# Substitutions in a nanobody against a SPOR domain-containing protein

The target is a SPOR domain-containing protein from a Pseudomonadota bacterium.

Target sequence: MTDTPLYIQAGAFGSEANAANLRGRLQGAGIEPIFVRRDEVDGRSLYRVRVGPIGSVAEFDRILEQLRALGIEDAQLAAN

Starting nanobody: EVQLVESGGGLVQAGGSLRLSCVASGIISSTSPMAWYRQPPGNERDWVATILPKKAFYADSVKGRFTVSRDNAKNTLYLQMNSLEPEDTATYYCWDASQNIWGQGTLVTVSS

In silico complex, binder last:
């Protein structure tokens, strides 16, 4: 684990509503902390569902297993 | 549109203290992670501290000397910096994770 806190991207959507739906489902399953991050990519909004900040390897692994159990197998590590 | 504005930087002698403020011009989610970063002259931006509603994280280089705090009623993030050293000289930036926005930065210069 680095000195910089890490995040897991659980999904990304062009629609804020779709991102909020995923966040709500994951939050309801006990996954915290979770937020929707708004980015601009090529002039378009992209809404990323992020879990974090994550402070340990053990916490990172646990969250990945929770996401896999919910059918999210392509979660991505993000530095910010 | 939300903007973050830092203040409180300046010139201070080694061993001194400063408190930085970051005021948001609009609504920031109370559950969004917020953070301080710093960019030393001629170097990359380094992480300093991150705050959540119930927890704070610190880079090893500042742990025990710096304290991050948040006042949601004032829409303000703070960084209390104690026992400052010349290596703390940098432009300090405020960041909000949910909006992915940065402030303009405030310069802190620590002289020996």
């Amino acid at each position: 684990m680095t000195d910089t806190p890490l995040y897991i991207q659980a999904g990304a959507f062009g629609s804020e509503a779709n991102a909020a739906n995923l966040r709500g489902r994951l939050q309801g399953a006990g996954i915290e902390p979770i937020f929707v991050r708004r980015d601009e990519v090529d002039g378009r909004s992209l809404y990323r569902v992020r879990v974090g900040p994550i402070g340990s390897v053990a916490e990172f692994d646990r969250i990945l297993e929770q996401l896999r159990a919910l059918g999210i197998e392509d979660a991505q590590l993000a530095a910010n | 549109e939300v903007q973050l504005v830092e203040s409180g930087g300046g010139l201070v002698q080694a061993g001194g203290s400063l408190r930085l403020s970051c005021v948001a011009s609009g609504i920031i989610s109370s559950t969004s992670p917020m953070a301080w970063y710093r960019q030393p002259p001629g170097n990359e931006r380094d992480w300093v501290a991150t705050i959540l509603p119930k927890k704070a994280f610190y880079a090893d280089s500042v742990k025990g000397r710096f304290t991050v705090s948040r006042d949601n009623a004032k829409n303000t993030l703070y960084l209390q910096m104690n026992s400052l050293e010349p290596e703390d000289t940098a432009t300090y930036y405020c960041w909000d994770a949910s909006q992915n926005i940065w402030g303009q930065g405030t310069l802190v210069t620590v002289s020996s």

All structures and effects on binding described here are computed predictions, not measurements.

## Pro33 to Met, Ala97 to Ser and Ser98 to Val

In the starting design, the first incumbent, binder Pro33 (CDR1) and Ala97 (CDR3) rest against target Phe35, while Ser98 hydrogen-bonds backbone to backbone with target Arg38. Carrying Met, Ser and Val respectively, the nanobody is predicted to be a much weaker binder. It finds no reliable placement, and no single substitution can be blamed.

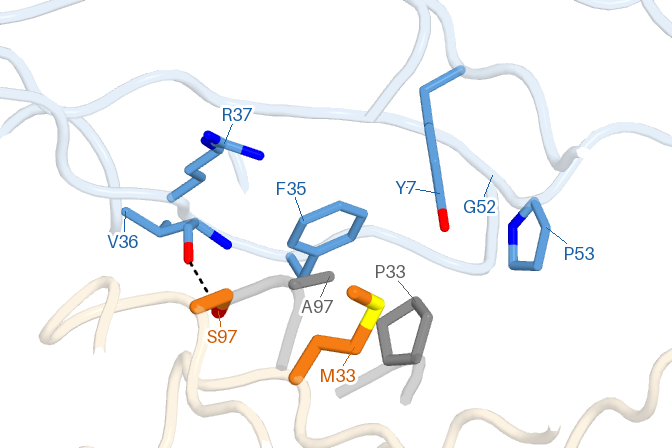
Binder Ala97 to Ser and Pro33 to Met, with old side chains gray, new ones orange and target residues, including Phe35, blue. The close-ups each come from a single predicted structure, whose polar contacts are dashed; a bond that most other predictions lack is treated as absent in the text.

## Thr50 to Pro and Gln99 to Asp

Binder Thr50 (CDR2) grazes target Pro5, Tyr7 and Pro53, and binder Gln99 (CDR3) grazes target Arg38. Put simply, Pro and Asp here are expected to make the binder stick far less tightly. The pose becomes uncertain. Proline may distort the binder's strand, although the added charge could also contribute.

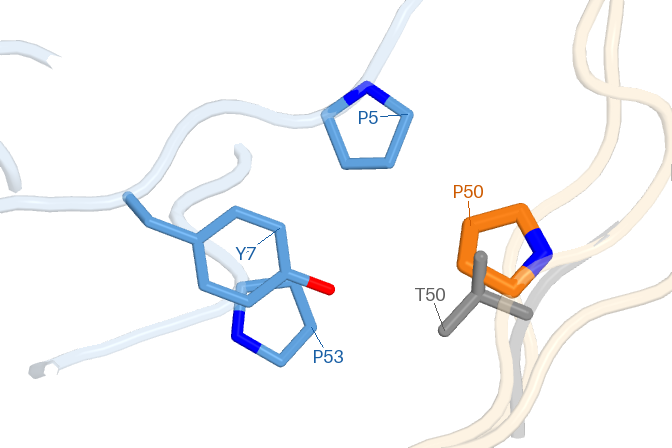
Binder Thr50 to Pro, overlaid on the earlier pose beside target Pro5, Tyr7 and Pro53.

## Thr50 to Val

The same lightly contacting threonine now changes alone. Valine, applied to this binder, yields a looser predicted complex. No dependable pose emerges. Because valine keeps threonine's shape but replaces its hydroxyl with a methyl, the hydroxyl plausibly matters.

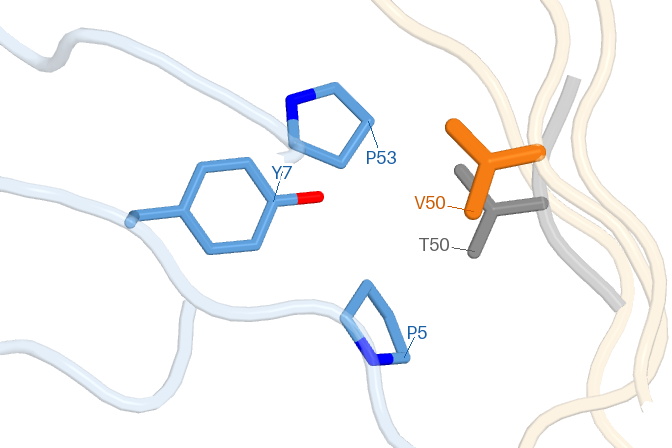
Binder Thr50 to Val near target Pro5, Tyr7 and Pro53.

## Asn100 to His

Binder Asn100 (CDR3) lies against target Arg37 and hydrogen-bonds to both Arg37 and Asp39. The computed outcome of histidine for engagement of the target is a large loss. The binder has no settled position, perhaps because the bulkier ring cannot reproduce the amide's hydrogen-bonding geometry.

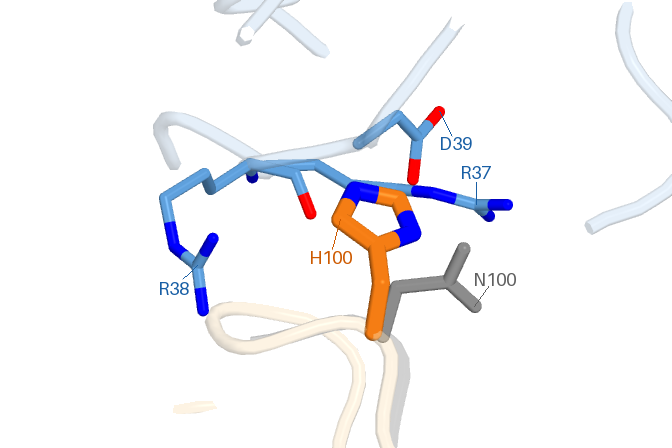
Binder Asn100 to His, overlaid on the earlier pose beside target Arg37, Arg38 and Asp39.

## Ser98 to Glu

Binder Ser98 pairs with target Arg38 through the backbone. According to the prediction, the glutamate variant binds better than the incumbent. The backbone bond persists, and Glu98 also packs against target Phe35, suggesting that the longer side chain buries more of the ring. Glu98 is carried forward.

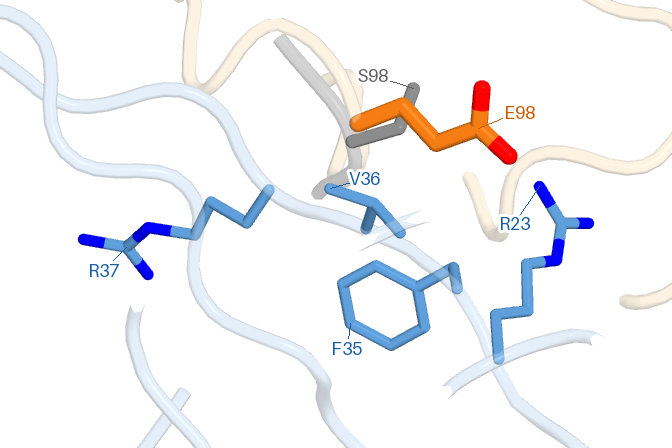
Binder Ser98 to Glu near target Arg23, Phe35, Val36 and Arg37.

## Pro53 to Arg, Phe57 to Ile and Ala97 to Pro

In CDR2, binder Pro53 has no stable contact and Phe57 leans on the target's own Pro53; binder Ala97 meets target Phe35. With Arg, Ile and Pro in their places, the nanobody is expected to be a far weaker binder. Its placement is unresolved. Losing the aromatic ring or constraining the CDR3 backbone could each be responsible.

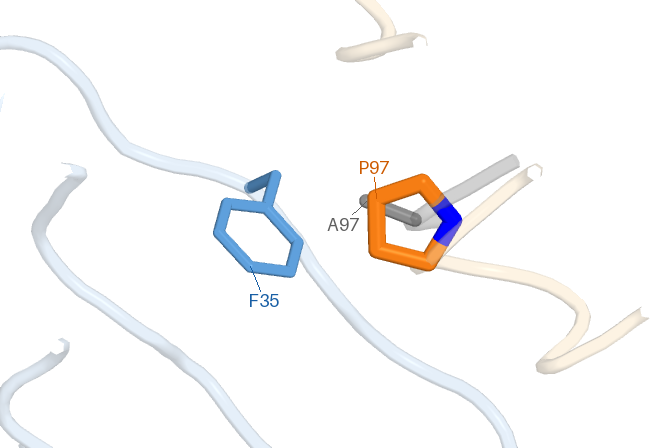
Binder Ala97 to Pro beside target Phe35.

## Leu52 to Tyr, Pro53 to Arg and Ala56 to Thr

Binder Leu52 sits against target Pro33 and Pro53, whereas its CDR2 neighbours Pro53 and Ala56 lack steady partners. In short, these substitutions make the modelled binder stick far more tightly, and all three are kept.

Tyr52 lies against target Glu32 and Pro33, Arg53 brushes target Gln27, and Thr56 makes no lasting contact. Binder Thr50 now packs against target Pro53 and binder Phe57 reaches target Pro33, while Glu98 leaves target Phe35. CDR2 seems to seat more fully, though this variant cannot apportion the credit.

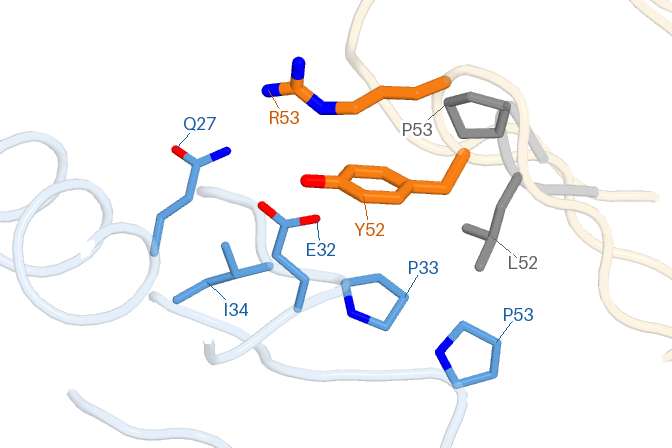
Binder Leu52 to Tyr and Pro53 to Arg near target Gln27, Glu32 and Pro33.

## Pro33 to Ile, Ala97 to Val and Glu98 to Leu

Binder Pro33 and Ala97 contact target Phe35, and Glu98 holds the backbone of target Arg38. These three branched hydrophobic replacements yield a much looser binder in the prediction. No trustworthy pose remains. Crowding around Phe35 may outweigh any benefit of extra nonpolar surface.

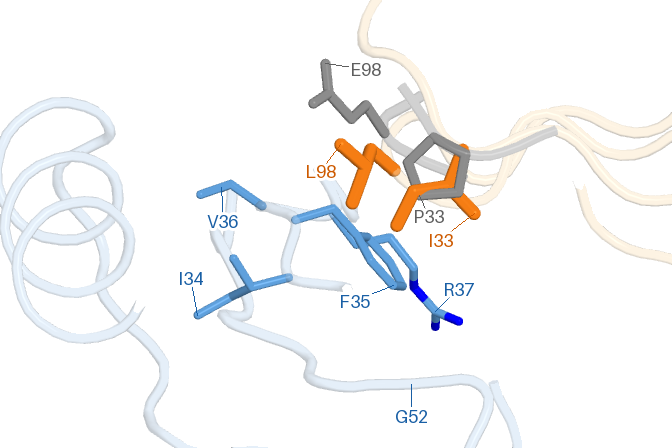
Binder Glu98 to Leu and Pro33 to Ile, overlaid on the earlier pose near target Phe35 and Arg37.

## Phe57 to Ile and Gln99 to Arg

Binder Phe57 spans target Pro33 and Pro53, while Gln99 skims target Arg38. The predicted result of Ile and Arg for engagement is a large loss. Ile57 retains target Pro53 but not Pro33, and Arg99 still only skims Arg38. A flat ring probably covers the prolines better, although repulsion between the arginines cannot be excluded.

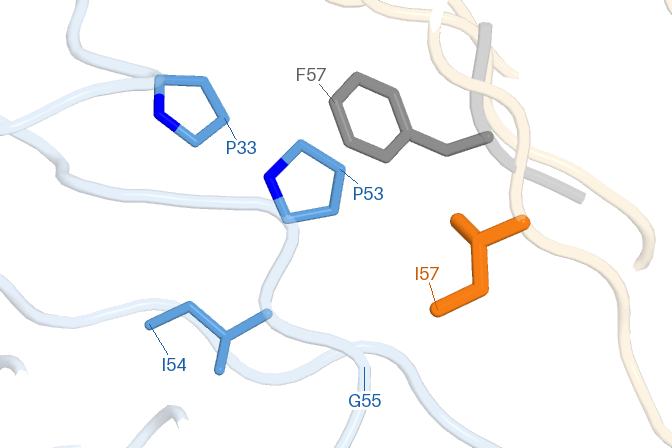
Binder Phe57 to Ile near target Pro33 and Pro53.

## Tyr52 to Leu

Binder Tyr52, which rests on target Glu32 and Pro33, reverts alone. By the prediction, the leucine variant binds far worse than the incumbent. Leu52 returns to target Pro33 and Pro53, and binder Phe57 loses target Pro33. New packing of binder Trp47 on target Thr4 and binder Glu98 on target Phe35 does not compensate. This isolates tyrosine as important, probably for reaching Glu32 and positioning Phe57.

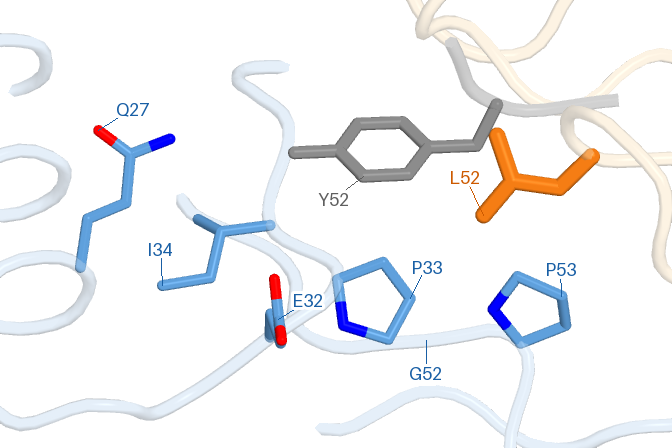
Binder Tyr52 to Leu near target Glu32, Pro33 and Pro53.

## Phe57 to Ile, Tyr58 to Ser and Ala97 to Gly

Binder Phe57 covers target Pro33 and Pro53, neighbouring Tyr58 has no consistent partner, and Ala97 touches target Phe35. Carrying Ile, Ser and Gly, the nanobody is predicted to be a weaker binder.

Ile57 again loses target Pro33, Ser58 grazes target Thr2, and Gly97 only brushes target Phe35 and Arg37, while binder Glu98 regains Phe35. Reduced packing is a likely cause, but the contacts do not clearly explain why this loss is milder than in the other Ile57 variants.

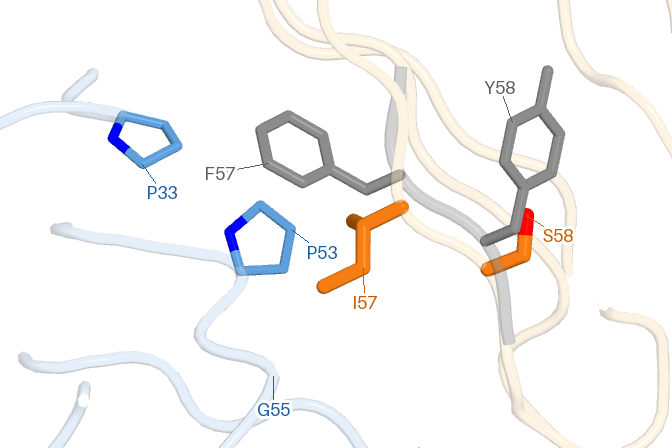
Binder Phe57 to Ile and Tyr58 to Ser near target Pro33, Pro53 and Gly55.

## Arg53 to Tyr, Glu98 to Ser and Asn100 to Thr

Binder Arg53 grazes target Gln27, Glu98 pairs with target Arg38, and Asn100 rests on target Arg37 while hydrogen-bonding to Asp39. Put simply, these substitutions are expected to make the binder stick much less tightly. The pose is undefined. Serine supported the backbone pairing earlier, so Thr100, with its shorter polar reach, is one suspect.

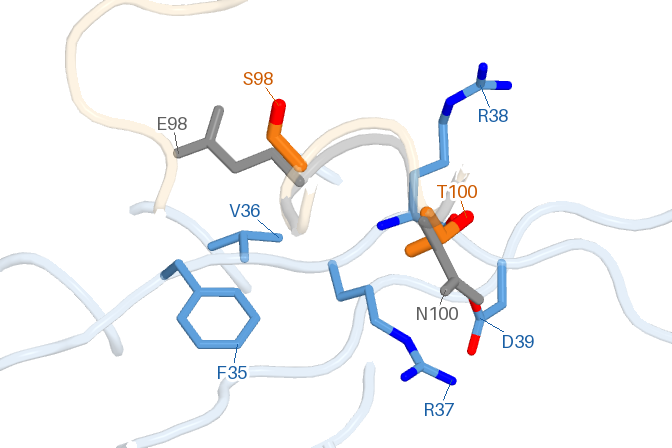
Binder Asn100 to Thr and Glu98 to Ser, overlaid on the earlier pose near target Arg37, Arg38 and Asp39.

## Pro33 to Met and Lys54 to Asp

Binder Pro33 contacts target Phe35, and Lys54 (CDR2) has no regular partner. Met and Asp, applied together, yield a tighter predicted binder, and both join the incumbent. Met33 still meets Phe35, and Asp54 remains unengaged, so the contacts leave the gain unexplained. Flexible methionine may fit the ring better, or the charge reversal may help indirectly.

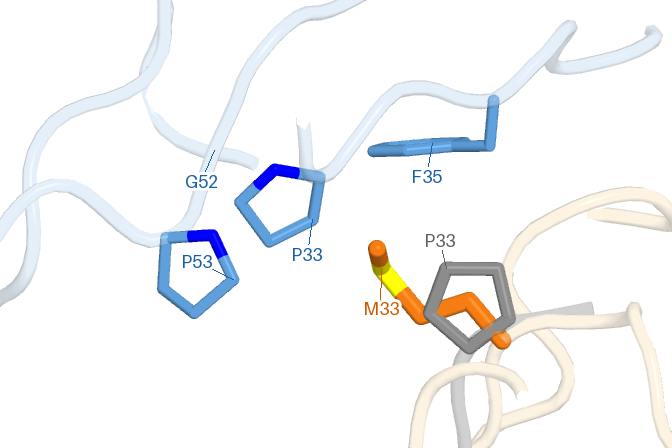
Binder Pro33 to Met near target Pro33, Phe35 and Pro53.

## Met33 to Trp and Ala59 to Thr

Binder Met33 lies against target Phe35, and Ala59 (CDR2) against target Asp3. The modelled outcome of Trp and Thr for engagement is a large loss. The binder cannot be placed reliably. Both substitutions add bulk at existing contacts, so either may overfill its site.

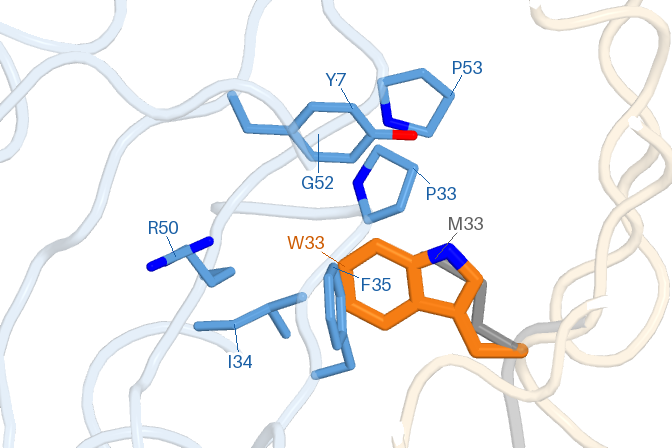
Binder Met33 to Trp, overlaid on the earlier pose near target Tyr7, Phe35 and Arg50.

## Thr50 to Arg and Tyr58 to Leu

Binder Thr50 sits on target Pro53, while Tyr58 now just reaches target Met1. With Arg and Leu there, the nanobody is predicted to be a far weaker binder. No clear pose results. A long, charged arginine probably fits poorly against the proline, though Leu58 may share responsibility.

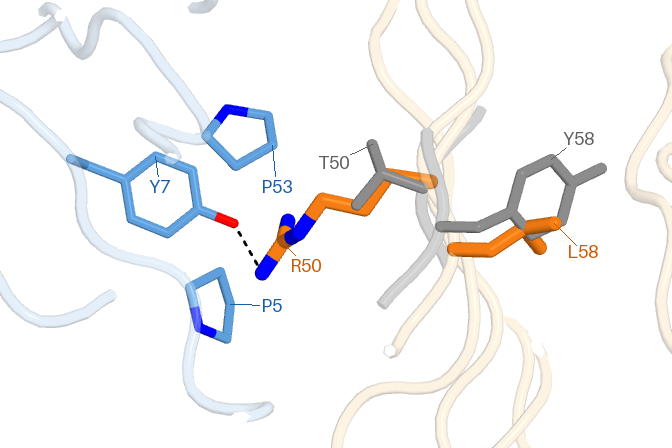
Binder Thr50 to Arg and Tyr58 to Leu near target Pro5, Tyr7 and Pro53.

## Arg53 to Gly, Ala97 to Ile and Asn100 to Thr

In the incumbent, Arg53 forms a salt bridge with target Glu32, Ala97 meets target Phe35, and Asn100 engages target Arg37 and Asp39. In brief, these substitutions make the modelled binder stick far less tightly. Its position is uncertain. Removing the charge, crowding Phe35 and losing the amide could all contribute.

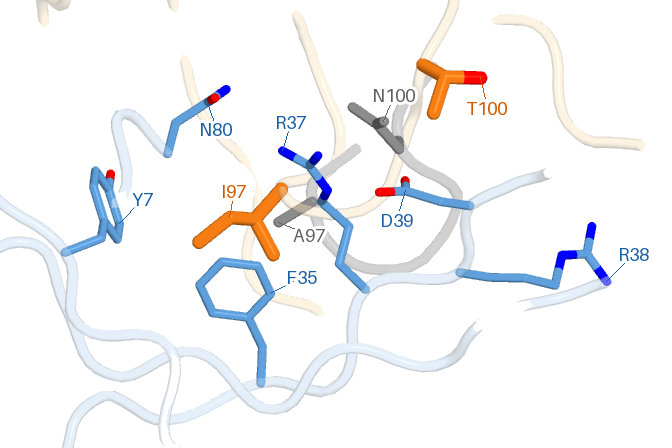
Binder Ala97 to Ile and Asn100 to Thr, overlaid on the earlier pose near target Phe35, Arg37 and Asp39.

## The resulting design and the target's preferences

The best design carries Pro33 to Met, Leu52 to Tyr, Pro53 to Arg, Lys54 to Asp, Ala56 to Thr and Ser98 to Glu. It is predicted to bind far better than the start, through a confidently modelled interface.

Final nanobody: EVQLVESGGGLVQAGGSLRLSCVASGIISSTSMMAWYRQPPGNERDWVATIYRDKTFYADSVKGRFTVSRDNAKNTLYLQMNSLEPEDTATYYCWDAEQNIWGQGTLVTVSS

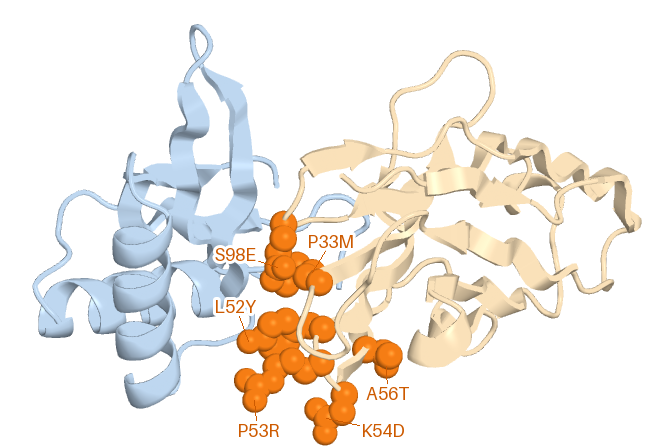
The final complex, with the target pale blue, the binder pale orange and side chains that differ from the start as orange spheres.

The predictions favor aromatic CDR2 residues over the target's Glu32, Pro33 and Pro53. Binder Tyr52, which in the final model hydrogen-bonds to target Gln27 and Glu32, has the clearest support. Alongside it, Phe57 covers the prolines, Arg53 offers Glu32 a positive charge, and binder position 50 suits small, hydroxyl-bearing threonine.

Around target Phe35, the favored binder has flexible Met33, aromatic Trp95 and small Ala97. Along the same target strand, binder Glu98 is preferred to serine and pairs with the Arg38 backbone, while the amide of binder Asn100 bonds to target Asp39. Framework Trp47, Asp60 and Ser61 hold the target's N-terminal segment but remain untested.

The predictions argue directly against binder Val50, Leu52 and His100. They also disfavor Ile57, Trp33 and replacing Ala97, although that evidence comes only from combined substitutions.